# Fitting a helical minibinder to a thioredoxin surface

An exposed tryptophan and phenylalanine, a glycine-rich helix and an acidic loop pose a mixed chemical problem: a binder must cover the rings, fit close to the backbone and accommodate a negative charge. This site belongs to thioredoxin from Eleusine coracana subsp. coracana.

Target sequence: MLRISFRASVMAAGIADEKKPAVFYYTAVWCGPCRAIAPVISKLSDMYPSIPVYKVDIDMDGLGSKLGPLKIFSVPTFHFYHKGEKASEVVGADVKKLEAAMENLHK

Starting binder, 74 residues: ETEKEILKKMKKDIKKLYKNFRKAVKKNKGNEDKIDKAILKMRKTIKKLAGGDHKKMEVLHNEMFKIIEDVLNQ

Modelled complex:
Amino acid sequence: MLRISFRASVMAAGIADEKKPAVFYYTAVWCGPCRAIAPVISKLSDMYPSIPVYKVDIDMDGLGSKLGPLKIFSVPTFHFYHKGEKASEVVGADVKKLEAAMENLHK
Amino acid sequence: ETEKEILKKMKKDIKKLYKNFRKAVKKNKGNEDKIDKAILKMRKTIKKLAGGDHKKMEVLHNEMFKIIEDVLNQ
């Protein structure tokens, strides 16, 4: 289930759902590879409805100061959270790694 | 219009981004908060340089990522 986050505390939203895994998908409108992988993300979100996928636009107002501490330097970047902690990440439009990471979160 | 043409036209701007970030990291070695602020400053400068052009935004952000990786892995 894709969700758009306007909050600078995207990590806090993930912590609030710490019994459920979560994926934070960092993207931007100018990102070509992000547009290319969008169908794969939609399919994976549908395959794993118990795992929320939060779509985060890195150019969203108020978010810029949070990207450094979150170590988000390029897009697309995917952070996979389990029990409120980042269990893994995928940097770039790597479909195989993204599929494996979603499956691992599902357990 | 192409990534190569943009890089050629913005060569001086990219060199200045690199120089300024390297100086900031060296001056603030071990201070993650100040290094994160330097990254934010670089992102703001890129936004101004791109002037709303999505292709320029993509190209300049790819260059920013290269700069960050190069400087922080030194």

All structures and binding effects here are model predictions, so experiments could show something different. Each variant is made from, and compared with, the best design so far, called the incumbent. Mutations are always in the binder.

## The two contact helices

Could p.Leu40Thr with p.Glu58Asp give the binder a tighter hold on the target?

Result: No, a looser hold is predicted. In the incumbent, Leu40 on helix 2 rests against target Gly64 and Ser65, and Glu58 on helix 3 against target Trp30. Both replacements are shorter and may lose reach, but the variant has no reliable placement to inspect.

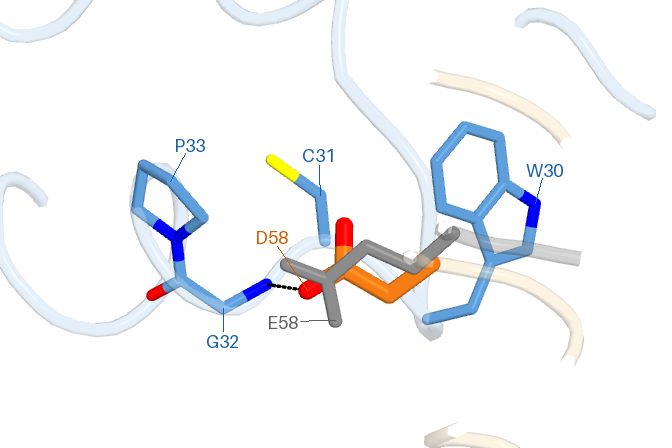
Mutation p.Glu58Asp near target Trp30, Gly32 and Pro33, with the old side chain gray, the new one orange and target residues blue. Dashes in these pictures mark polar contacts in a single prediction; the description keeps to bonds found in a majority of the models.

Is the p.Leu40Ala variant worth pursuing for binding?

Result: No, it is predicted to bind far worse. Alanine leaves only a methyl group where leucine meets target Gly64 and Ser65. The binder no longer docks convincingly, suggesting that the starting design depends on this packing.

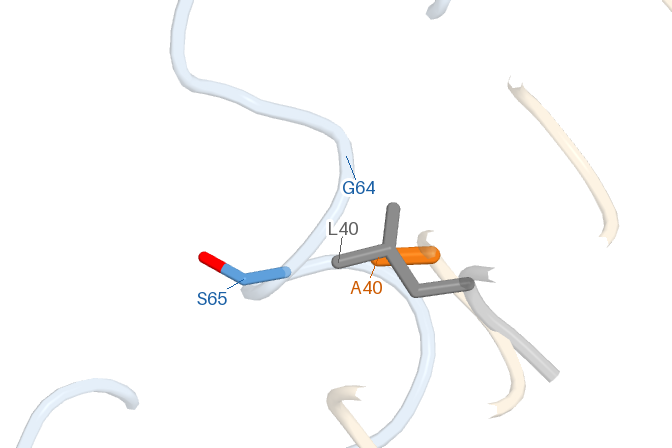
Mutation p.Leu40Ala beside target Gly64 and Ser65.

Please excuse the basic question, but what do p.Asp36Ile and p.Met57Tyr do to affinity?

Result: They sharply reduce predicted affinity. Asp36 on helix 2 lies against target Gly68 and Pro69, and Met57 on helix 3 against target Trp30. Branched isoleucine or a rigid ring might fit poorly, but no dependable complex emerges to separate their effects.

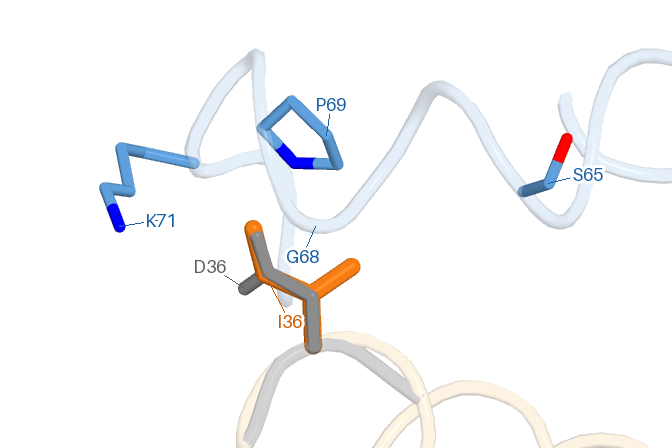
Mutation p.Asp36Ile, laid onto the incumbent's pose, near target Gly68 and Pro69.

Suppose p.Leu40Asn and p.Arg43Met were introduced. What would happen to binding?

Result: It is predicted to weaken greatly. Arg43 on helix 2 forms a salt bridge with target Asp59 and leans on target Leu67. Methionine cannot supply that charge, while asparagine makes position 40 polar. Either could explain why the placement becomes uncertain.

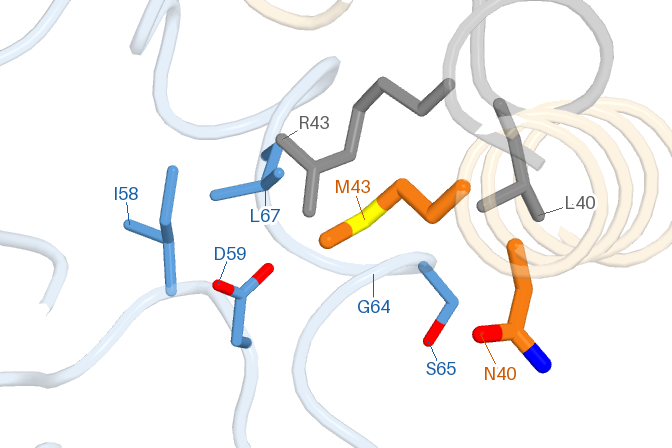
Mutations p.Leu40Asn and p.Arg43Met near target Asp59, Gly64, Ser65 and Leu67.

I'm worried p.Arg43Lys with p.Phe65Tyr might wreck binding. Should I be?

Result: Yes, binding is predicted to worsen markedly. Lysine keeps the charge facing target Asp59 but lacks arginine's broad hydrogen-bonding tip. Tyrosine adds a hydroxyl to the helix 3 ring that meets target Phe73 and Ser74. Both mutations look mild, yet together they leave no trustworthy docking.

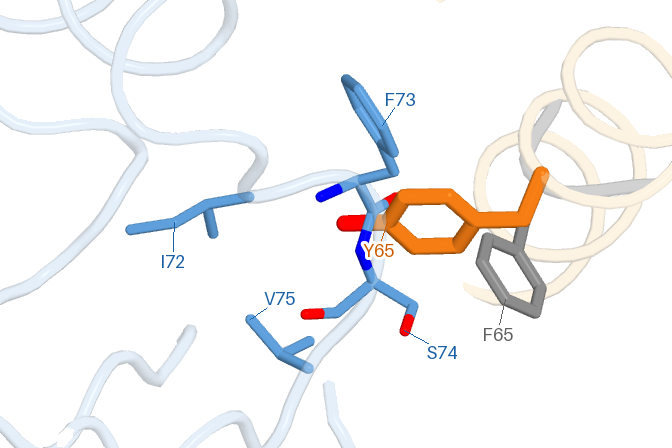
Mutation p.Phe65Tyr, laid onto the incumbent's pose, near target Phe73 and Ser74.

## Helix 2 and its surroundings

Could p.Leu40Phe with p.Arg43Leu tighten the hold?

Result: No, the modelled hold is much looser, with no settled binding position. Phenylalanine may crowd target Gly64 and Ser65, and leucine cannot pair with target Asp59. Added hydrophobic surface apparently does not compensate.

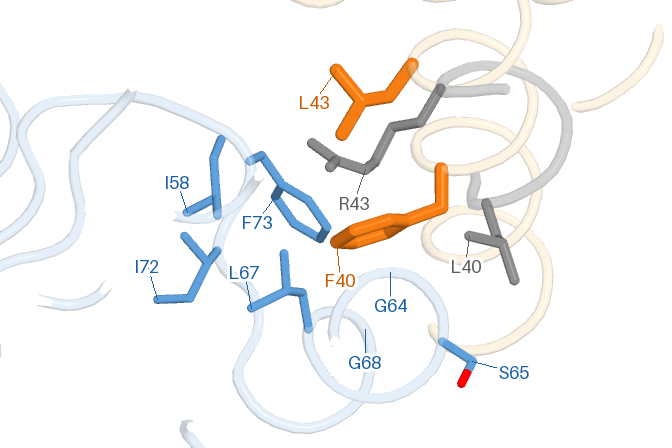
Mutations p.Leu40Phe and p.Arg43Leu near target Gly64, Ser65, Leu67 and Phe73.

Is the p.Ile39Val variant worth pursuing?

Result: No, its predicted binding is far worse. Ile39 on helix 2 presses on target Phe73, and valine is just one carbon smaller. The docking becomes unreliable after this lone mutation, which suggests that a close fit to the ring matters.

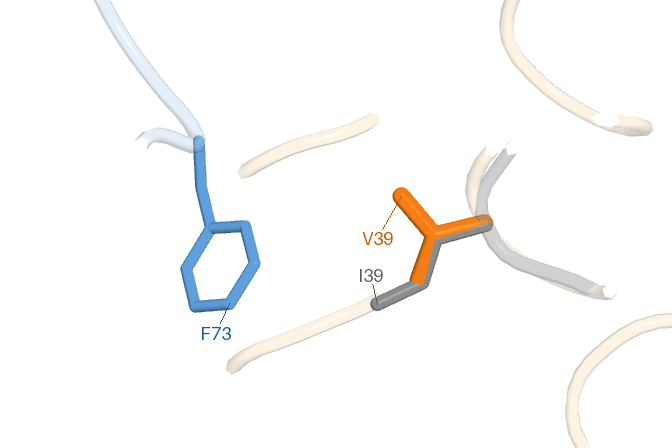
Mutation p.Ile39Val, laid onto the incumbent's pose, beside target Phe73.

What do p.Asp36Met and p.Arg43Asp do to affinity?

Result: They reduce predicted affinity. Methionine puts a longer side chain by target Gly68 and Pro69, while aspartate replaces the partner of target Asp59 with a like charge. Repulsion is plausible, though the complex is too uncertain to show it.

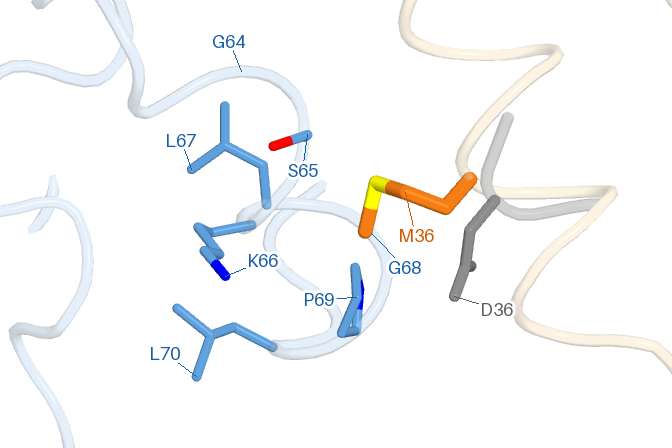
Mutation p.Asp36Met, laid onto the incumbent's pose, near target Gly68 and Pro69.

Suppose the binder carried p.Arg43Met and p.Glu58Gly. What would happen?

Result: Modelled binding weakens greatly, and no clear placement remains. Methionine gives up the salt bridge to target Asp59. Glycine removes the side chain beside target Trp30 and may also loosen helix 3. The starting design is still the incumbent.

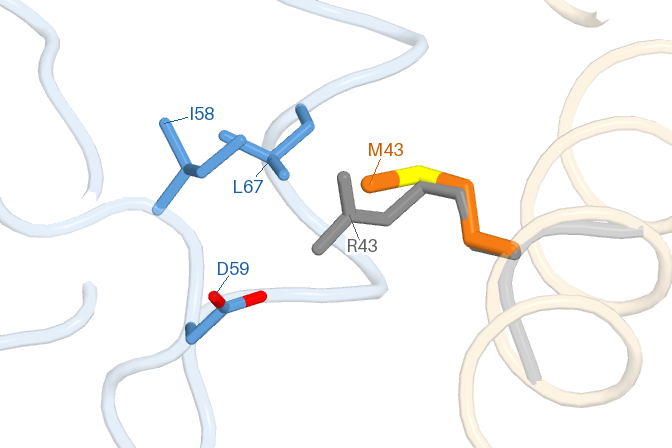
Mutation p.Arg43Met, laid onto the incumbent's pose, near target Ile58, Asp59 and Leu67.

Should I worry that p.Asp36Asn with p.Leu40Ala might wreck binding?

Result: No, the pair is predicted to enhance it, and both mutations enter the incumbent. Asn36 keeps aspartate's contacts with target Gly68 and Pro69, without the charge. Ala40 gives up leucine's packing and only grazes target Gly64, while binder Lys47 gains a salt bridge to target Asp59.

Since p.Leu40Ala alone fares badly, its effect depends on position 36. Perhaps the pair lets helix 2 settle differently, though p.Asp36Asn is never tested alone.

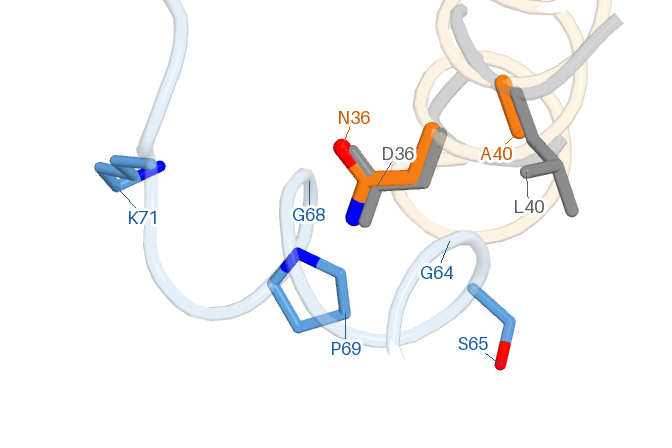
Mutations p.Asp36Asn and p.Leu40Ala near target Gly64, Ser65, Gly68 and Pro69.

## Helix 3 and the target's aromatic rings

Could p.Glu58Tyr give the binder a tighter hold?

Result: No, a much looser hold is predicted. Glu58 lies against target Trp30, where another ring might seem a natural partner. Yet the tyrosine variant finds no convincing placement, perhaps because its ring is too bulky or the acidic group is missed.

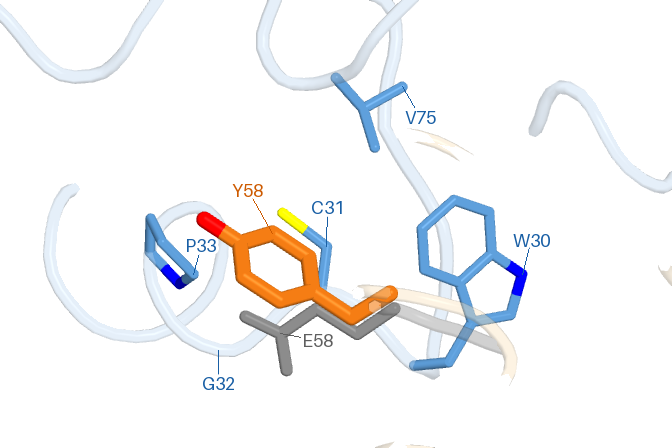
Mutation p.Glu58Tyr near target Trp30, Gly32 and Pro33.

Is the variant with p.Met57Tyr and p.Glu58Lys worth pursuing?

Result: No, it is expected to bind far worse. Both original residues contact target Trp30, so this stiffens one of its neighbours and reverses the other's charge. With the docking in doubt, neither mutation can be singled out.

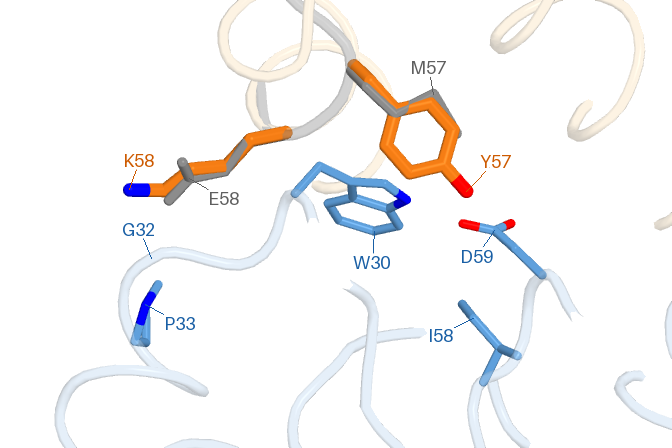
Mutations p.Met57Tyr and p.Glu58Lys, laid onto the incumbent's pose, around target Trp30.

Another basic question: what does p.Met64Tyr do to affinity?

Result: It raises predicted affinity and joins the incumbent. Met64 on helix 3 only brushes target Phe73, whereas Tyr64 sits firmly against it. The broad ring probably covers surface that methionine leaves exposed, and here the gain belongs to a single mutation.

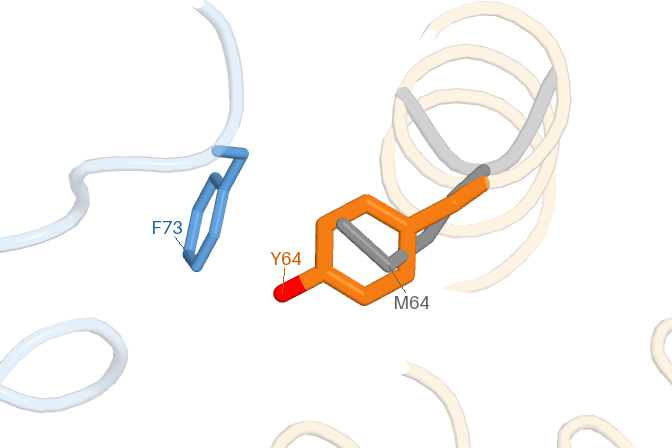
Mutation p.Met64Tyr beside target Phe73.

Suppose p.Asn20Asp and p.Glu58Gly were introduced. How would binding respond?

Result: It is predicted to weaken greatly. Position 20 on helix 1 makes no lasting target contact with either side chain. Glu58 now lightly touches target Trp30, Gly32 and Pro33; glycine keeps only a faint contact with Trp30, and the binder shifts. A more flexible helix 3 could contribute, but so could the new charge on helix 1.

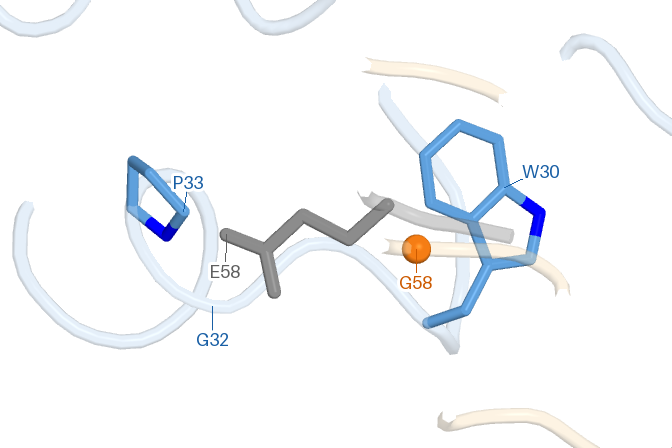
Mutation p.Glu58Gly near target Trp30, Gly32 and Pro33.

I'm worried about p.Glu32Gln with p.Glu58Asp. Should I be?

Result: Yes, predicted binding is far worse, without a dependable placement. Glutamine removes a helix 2 charge that just reaches target Lys71. Aspartate keeps the charge near target Trp30 but is shorter and less suited to helices. The faint original contacts do not explain so large a loss.

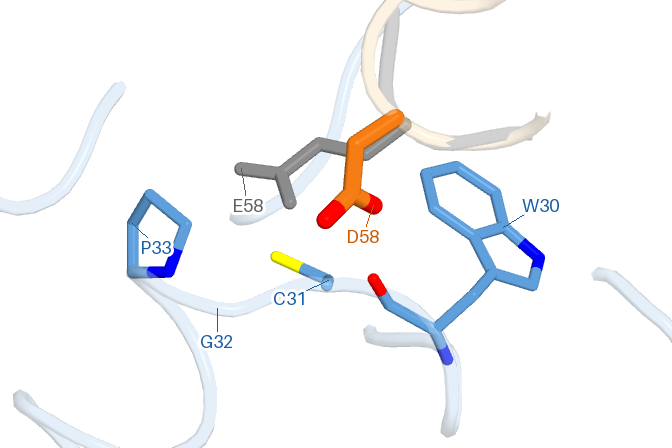
Mutation p.Glu58Asp, laid onto the incumbent's pose, near target Trp30, Gly32 and Pro33.

Could p.Phe65Tyr with p.Glu69Lys tighten the hold?

Result: Yes, the modelled hold is tighter, and both mutations are kept. Tyr65 retains phenylalanine's contacts with target Phe73 and Ser74 and also reaches target Val91. Position 69 on helix 3 has no steady target contact before or after, although its charge reversal could act indirectly, so the credit stays with the pair. The earlier loss with p.Phe65Tyr may therefore reflect p.Arg43Lys or the different background.

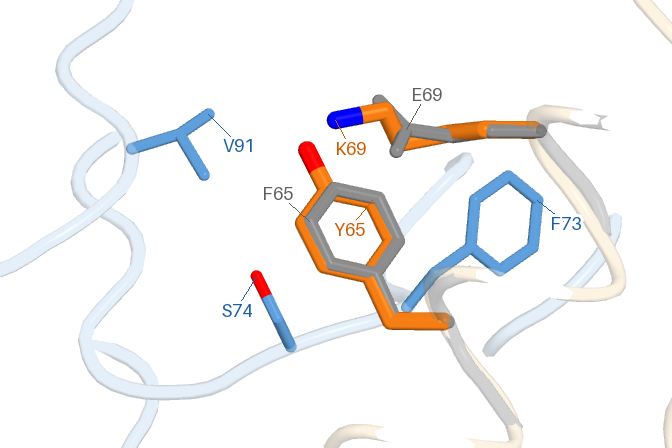
Mutations p.Phe65Tyr and p.Glu69Lys with target Phe73, Ser74 and Val91.

## The whole interface

The best design carries p.Asp36Asn, p.Leu40Ala, p.Met64Tyr, p.Phe65Tyr and p.Glu69Lys. It is predicted to bind far better than the starting design, with a confidently modelled interface.

Final sequence: ETEKEILKKMKKDIKKLYKNFRKAVKKNKGNEDKINKAIAKMRKTIKKLAGGDHKKMEVLHNEYYKIIKDVLNQ

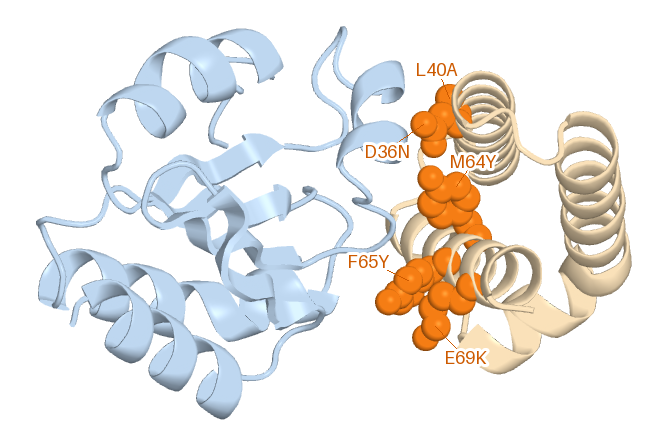
The final complex, with the target pale blue, the binder pale orange and side chains that differ from the start as orange spheres.

The predictions favor surrounding target Phe73 with hydrophobic and aromatic side chains: binder Ile39, Tyr64, Tyr65 and Ile68. Target Trp30 is covered by binder His54, Met57 and His61, and target Asp59 is met by the positive charges of binder Arg43 and Lys47. Against the target helix running from Gly64 to Pro69, they favor neutral, polar Asn36 together with small Ala40.

They disfavor shortening binder Ile39, introducing p.Leu40Ala alone, or placing tyrosine at binder position 58. Every variant that replaces binder Arg43, Met57 or Glu58 also fares worse. Nearly all of those carry a second mutation, so keeping these residues is the cautious reading of the predictions.